# Recognising a mixed polar and aromatic site on a streptococcal DUF4304 protein

A surface that mixes aromatic rings with acids and bases poses two problems at once. A binder has to cover the nonpolar groups, and it has to compensate any polar group that it separates from water. The DUF4304 domain-containing protein from Streptococcus presents such a surface, approached here by an 80-residue helical minibinder.

Target sequence: MNKTEFKKIVGEILKSQVFAYENKYYTFENTDLKVFVGFQKSNFENSFYINYGFLIKGIYDGKLPPYKQGLEDFGGRFIYQDLDSYNLEKITSESLVASINSNIKMLIQPAFDDGLANYFELYPHFKFLCKKRVKEYLGF

Starting binder: MTFDEQLQAIIDQLDSPEIADNFTDEVINHVRPLMKRIAGKPRPAEKDLFELRFIRDNNVEMRDMLDEFLHVVKERMAAQ

Folding the sequences together gives this model.
Amino acid sequence: MNKTEFKKIVGEILKSQVFAYENKYYTFENTDLKVFVGFQKSNFENSFYINYGFLIKGIYDGKLPPYKQGLEDFGGRFIYQDLDSYNLEKITSESLVASINSNIKMLIQPAFDDGLANYFELYPHFKFLCKKRVKEYLGF
Amino acid sequence: MTFDEQLQAIIDQLDSPEIADNFTDEVINHVRPLMKRIAGKPRPAEKDLFELRFIRDNNVEMRDMLDEFLHVVKERMAAQ
Repeated sequence: MNKTEFKKIVGEILKSQVFAYENKYYTFENTDLKVFVGFQKSNFENSFYINYGFLIKGIYDGKLPPYKQGLEDFGGRFIYQDLDSYNLEKITSESLVASINSNIKMLIQPAFDDGLANYFELYPHFKFLCKKRVKEYLGF
Repeated sequence: MTFDEQLQAIIDQLDSPEIADNFTDEVINHVRPLMKRIAGKPRPAEKDLFELRFIRDNNVEMRDMLDEFLHVVKERMAAQ
């Protein structure tokens, strides 16, 4: 699979899940939270990382700062078959589609559907690794 | 710069304001010894590499720094 085909497949899935596209990121938001999904090229192999990052609206009094990777309040990477990257020489269209849908369902949707308190119980590594500002906001 | 000098320079980024001001001492004191242990061995333990990759993948502020660190480790291993 080439880079253009990879990004097209991922982008079409995200758009089908009602993500907007703005400033190189696919975004989704509610009154409390906004998620940003973007691509990062690997420096080692013909692979991409798909990074997701959340901004918590309550931290910023509802006025979010301009986003770029590294400025999110918490986040992670999409998983492909127990790997943290998408090797363009090894993935198939079918396995890619399945992976993206699974990551949205497991890593993105619960933050919006269940709220952050329940999300961090589901993923306790975010409690440990998140910024002081997030810990203070959530009472950790 | 040698590989070891590059690795130490990246470890020193843990003291930068972007990291030191945003993370608790508990997080920093977990990551620093791990990075030092990996940097100090020509062939680091797979368990340590796995743990650092896990931190990288789940810590957005350290992500670029840890990507660079792990890249230099990989280049050093390949150059042996």

All structures and binding effects described here are computed predictions, not measurements. Each variant is made from, and compared with, the best design so far, called the template.

## The binder's loop and helices at the target surface

T24I leaves predicted binding unchanged. Thr24, in a binder loop, lies against target Lys135, and isoleucine also reaches target Lys132. Binder Glu26 meanwhile loses contact with target Phe128, which may cancel any gain. The starting design remains the template.

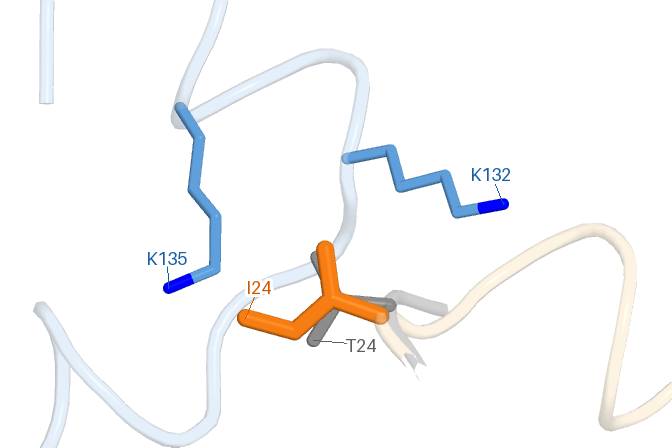
T24I beside target Lys132 and Lys135, with the old side chain gray, the new one orange and target residues blue. Each close-up shows one of several predicted models, with close polar atoms joined by dashes; some don't hold up in repeat predictions, and the text doesn't count them.

D21F+E26L is predicted to impair binding. In the template, Asp21 of helix 2 grazes target Lys132, and Glu26 of helix 3 rests on target Phe128. Removing two acids near a basic stretch may be costly, but the variant cannot be placed reliably on the target, and neither mutation is tested alone.

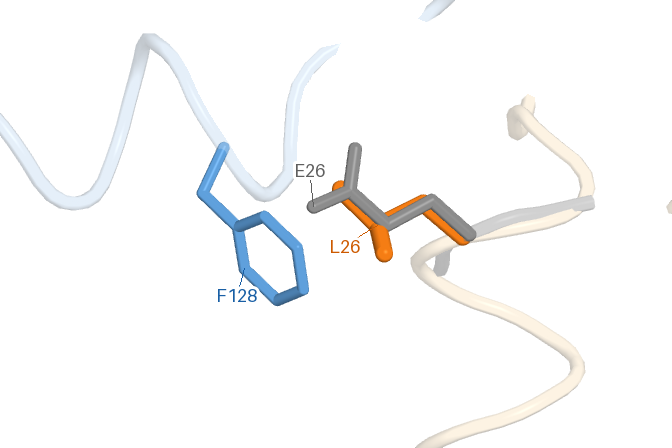
E26L near target Phe128, with the variant laid onto the template's pose.

V60P is expected to hurt binding. Val60, in binder helix 5, fits against target Glu72 and Gly75. Proline restricts the backbone and lacks an amide hydrogen, so it may distort this fit, although the modelled complex is too uncertain to confirm that.

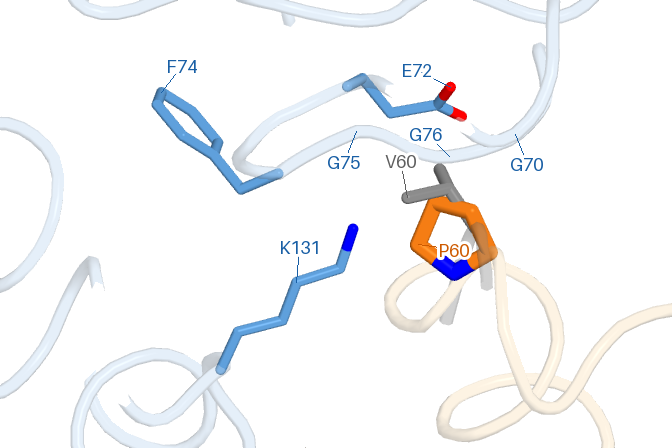
V60P among target Gly70, Glu72, Phe74, Gly75, Gly76 and Lys131.

With T24S+E61R, predicted binding is unchanged. Ser24 only brushes the target's Lys132 and Lys135. In helix 5, Glu61 forms a salt bridge with target Lys131, whereas arginine brings a like charge close to it and hydrogen-bonds to the backbone of target Gly70. Binder Asp64 also gains a hydrogen bond to target Gln40, so gains and losses may balance.

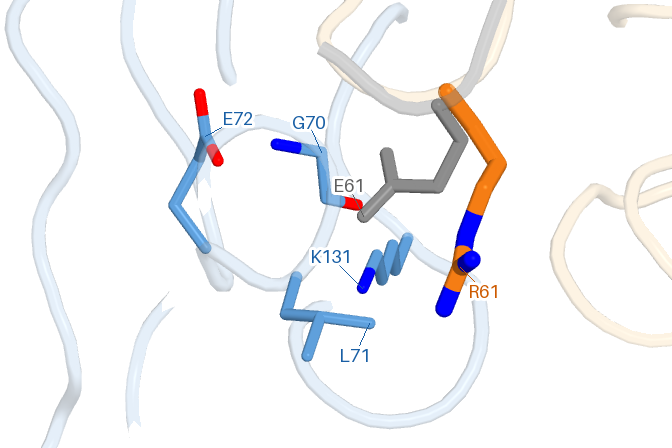
E61R near target Gly70, Leu71, Glu72 and Lys131.

F23G+V27A reduces predicted binding. The template's loop residue Phe23 covers target Cys130 and Lys131, while Val27 of helix 3 meets target Phe128. Lost nonpolar surface or a more flexible loop could be responsible, but there is no dependable model of the complex to distinguish them.

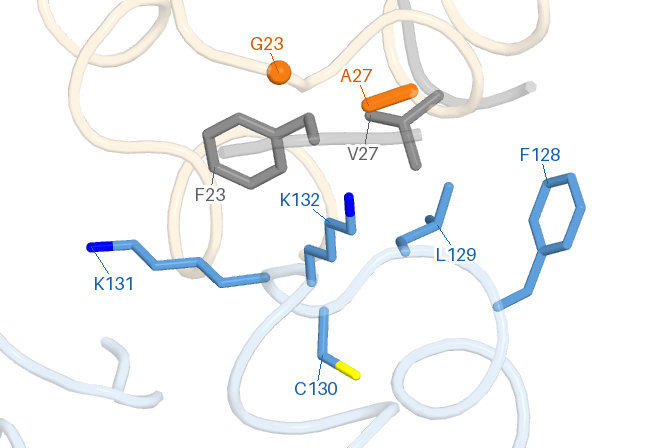
F23G+V27A beside the target segment from Phe128 to Lys132.

H30T makes no appreciable difference to predicted binding. Histidine and threonine at this helix 3 position both touch target Phe128, suggesting that the contact needs no ring. The template is still the starting design.

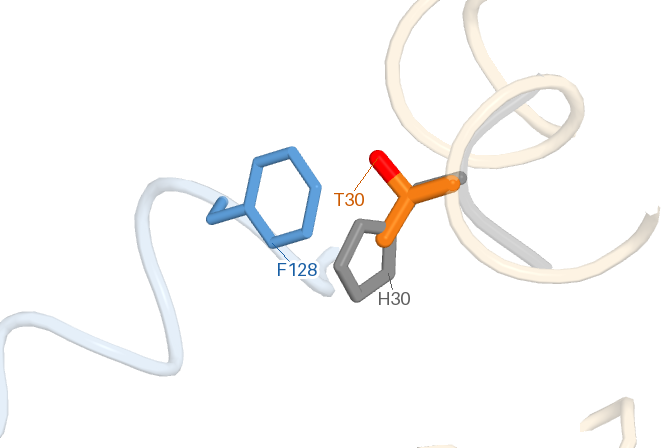
H30T beside target Phe128.

## Polar contacts of helix 5 and the target's aromatic helix

E61T+D64N is predicted to improve binding greatly, and becomes the template. Thr61 replaces the salt bridge with hydrogen bonds to target Lys131 and the Gly70 backbone. Asn64 hydrogen-bonds to target Gln40, which aspartate scarcely reaches, and binder Asn22 gains contacts with target Lys131 and Arg133. Neutral polar groups shed water more easily than carboxylates, which may explain the gain, but the credit belongs to the pair.

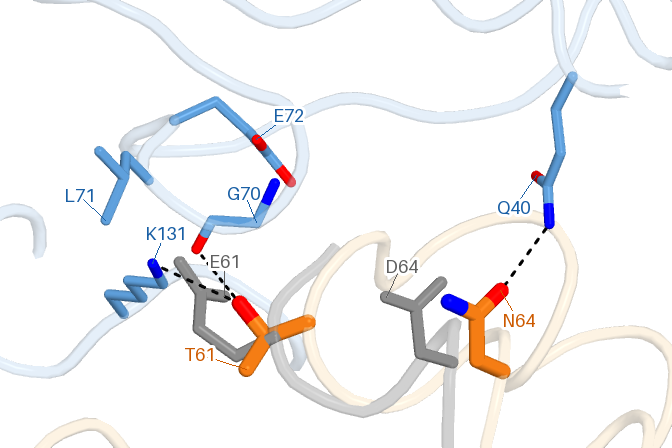
E61T+D64N with target Gln40, Gly70, Leu71, Glu72 and Lys131.

Predicted binding is reduced by F54W. Phe54, in binder helix 4, leans on target His125, and tryptophan keeps that contact while adding target Leu129. The contacts do not explain the loss, though the larger ring may fit less comfortably.

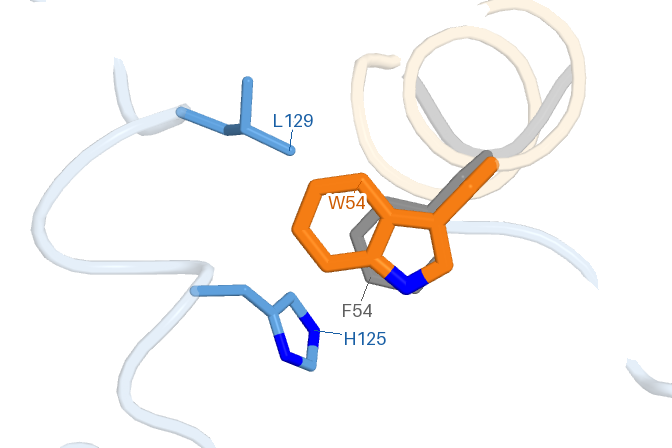
F54W beside target His125 and Leu129.

H30Y is expected neither to help nor to hurt binding. Tyrosine sits against target Phe128 as histidine does, so a larger aromatic partner appears to add nothing.

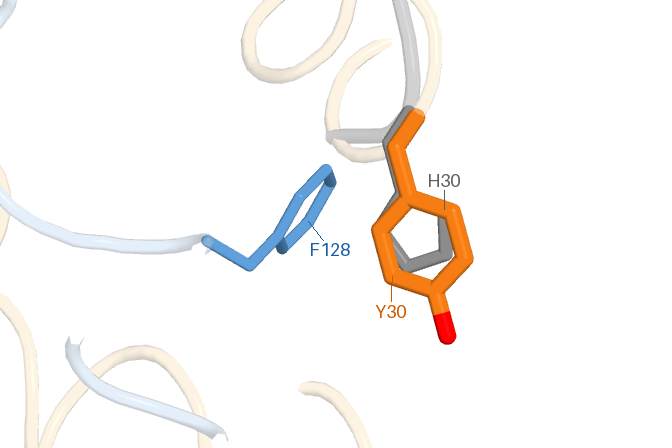
H30Y beside target Phe128.

N58I is predicted to impair binding. In this template, Asn58 of helix 4 both touches and hydrogen-bonds to target His125. Isoleucine extends to target Phe126 and Leu129 but cannot make that bond, and binder Thr61 loses its bond to target Gly70. The added nonpolar contact apparently fails to replace a compact amide.

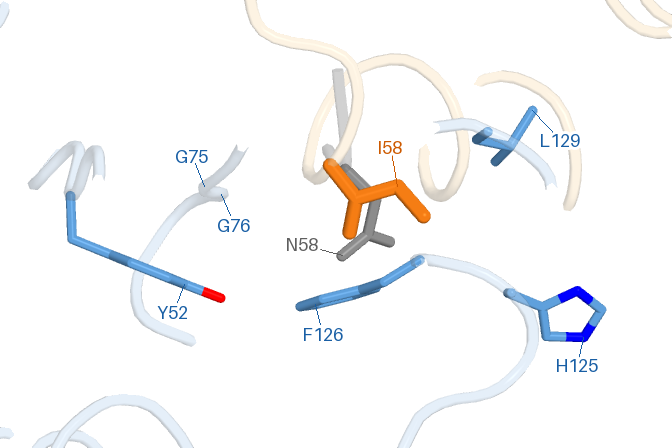
N58I among target Tyr52, Gly75, Gly76, His125, Phe126 and Leu129.

N59Y sharply reduces predicted binding. Asn59, in the loop between binder helices 4 and 5, lightly touches target Gly75 and Leu129. Tyrosine presses on Leu129, but binder Phe23 leaves target Cys130, and hydrogen bonds from binder Thr61 and Arg63 to target Gly70 and Asn51 disappear. Such scattered losses suggest that the ring disturbs how the whole binder sits.

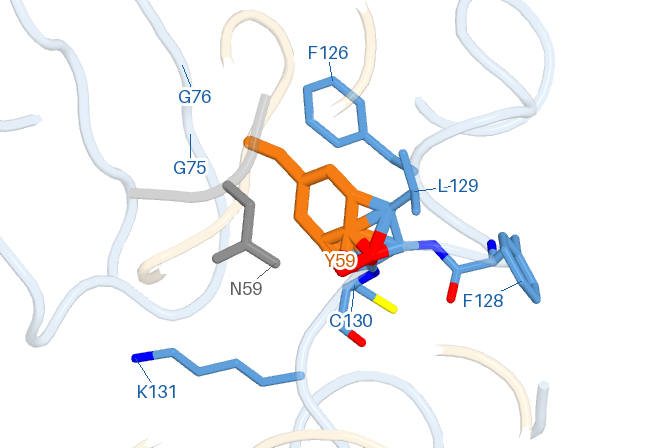
N59Y near target Gly75, Gly76, Phe126 and the segment from Phe128 to Lys131.

## The target's strands and neighbouring loops

H71M is expected to hurt binding. Either side chain at this helix 5 position meets Phe44 in a target loop, but with methionine, binder Arg63 loses its hydrogen bond to target Asn51. A flat ring may hold the helix in place better than a flexible chain.

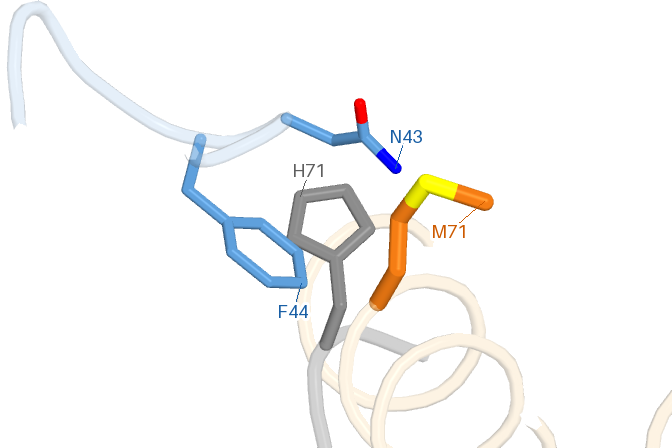
H71M beside target Asn43 and Phe44.

D57A improves predicted binding and is carried forward. Asp57, in helix 4, forms a salt bridge with target Arg77 but also lies close to the negative charge of target Asp84. Alanine keeps the backbone hydrogen bond to Arg77 and the contact with Asp84, so relief of repulsion plausibly outweighs the lost bridge. Elsewhere, binder Asp67 gains contact with target Tyr49. Binder Thr61 loses its hydrogen bonds, and Asn22 its bond to target Arg133, suggesting that these are dispensable.

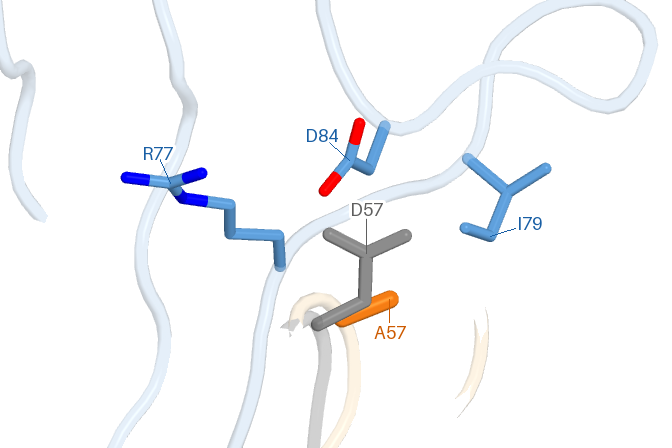
D57A near target Arg77, Ile79 and Asp84.

V60R is predicted to impair binding severely. Arginine leaves valine's place against target Glu72 and Gly75 for Gln69 and Gly70. Binder Phe23 and Ala57 lose contact with target Cys130 and Asp84, respectively, and Asn58 loses its hydrogen bond to target His125. The long, charged chain probably cannot fit and shifts the binder.

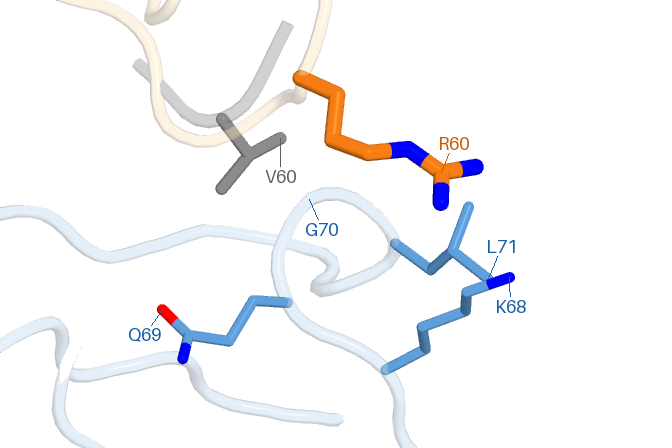
V60R near target Lys68, Gln69, Gly70 and Leu71, with the old binder laid onto the new pose.

## Along the target from His125 to Lys132

With H30I, predicted binding holds steady. Isoleucine maintains histidine's contact with target Phe128, as threonine and tyrosine do. Binder Phe23 slips off target Cys130 at no evident cost, and the template retains His30.

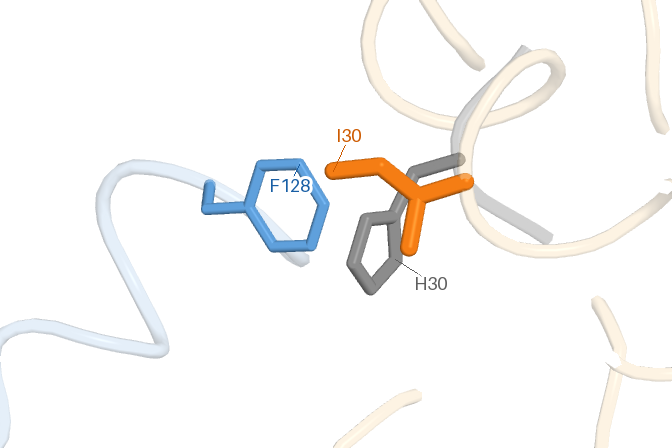
H30I beside target Phe128.

N58E is expected to hurt binding greatly. Glutamate gives up asparagine's hydrogen bond and contact with target His125 and lies against Phe126, while binder Asp67 parts from target Tyr49. A charge is probably costly in these largely nonpolar surroundings. Since isoleucine also loses ground, the position seems to suit a small, neutral, polar group.

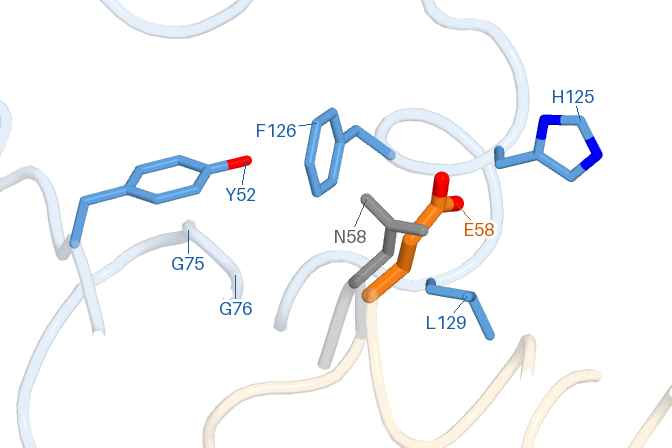
N58E among target Tyr52, Gly75, Gly76, His125, Phe126 and Leu129.

F23D is predicted to improve binding and enters the template. Where phenylalanine covers target Cys130 and Lys131, aspartate merely skims Leu129, Cys130 and Lys132. Binder Val60 now reaches target Lys131, Arg63 hydrogen-bonds to the target's Gly75 backbone, and Asn58 trades its hydrogen bond to target His125 for contact with Phe126. Attraction to the nearby lysines or better overall seating may account for the gain. The earlier loss with F23G+V27A may therefore reflect glycine's flexibility or the shortened Val27 more than the missing ring.

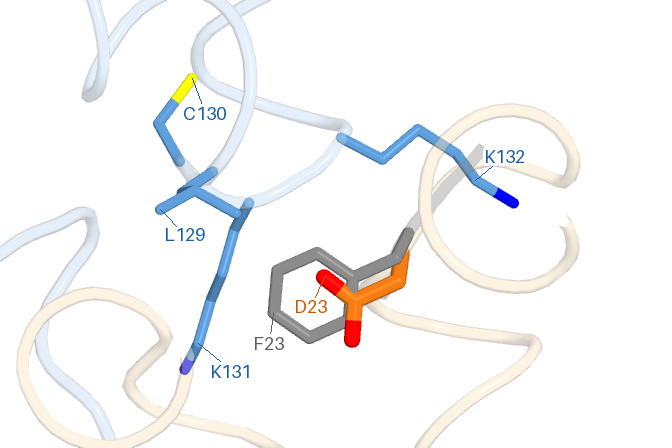
F23D beside target Leu129, Cys130, Lys131 and Lys132.

## Helix 5 opposite target Gln40

N64H leaves predicted binding unchanged and is not carried forward. Histidine loses asparagine's hydrogen bond to target Gln40 and finds no lasting partner, but binder Asp67 bonds to Gln40 instead, perhaps compensating. Binder Ala57 exchanges its backbone bond to target Arg77 for simple contact and leaves Asp84, while Arg63 loses its bond to target Gly75. This polar network appears able to rearrange at little cost.

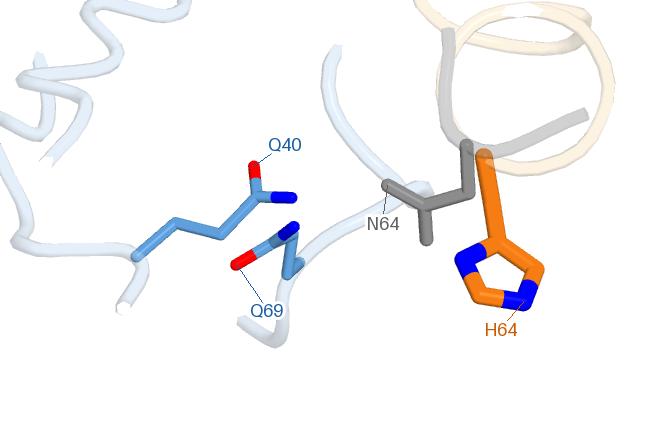
N64H near target Gln40 and Gln69.

## The interface as a whole

The best design carries F23D+D57A+E61T+D64N. Its predicted binding is greatly improved over the start, and its interface is modelled with confidence.

Final binder: MTFDEQLQAIIDQLDSPEIADNDTDEVINHVRPLMKRIAGKPRPAEKDLFELRFIRANNVTMRNMLDEFLHVVKERMAAQ

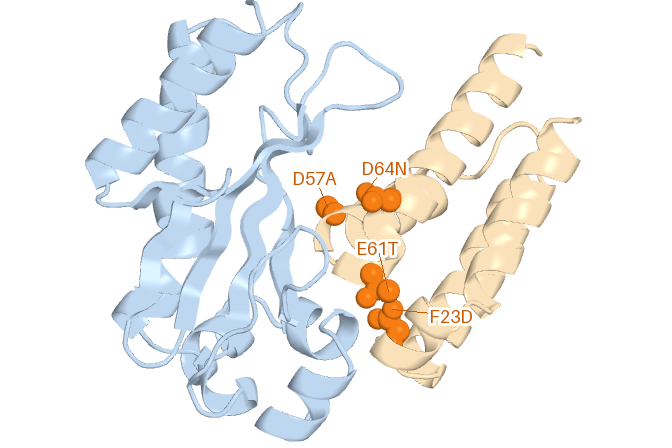
The final complex, with the target pale blue, the binder pale orange and side chains that differ from the start as orange spheres.

The predictions favor a close fit where binder helices 4 and 5 meet. They prefer a compact nonpolar Val60 against target Glu72 and Gly75, and small neutral amides at binder positions 58 and 59 beside target His125, Phe126 and Leu129. Modest rings flank this centre, with binder Phe54 on target His125 and His71 on target Phe44. Binder Arg56, Arg63 and Asp67 form salt bridges with target Asp84, Glu72 and Arg77, respectively, though no variant tests them.

Charge is best judged locally. The predictions favor aspartate at binder position 23 near the target's lysines, alanine at 57 beside target Asp84, and the neutral pair Thr61 and Asn64 over two acids. Position 30 accepts varied side chains, and positions 24 and 64 also show some latitude. The changes to avoid are extra bulk at 54 or 59, isoleucine or glutamate at 58, proline or arginine at 60, methionine at 71, and the pairs D21F+E26L and F23G+V27A.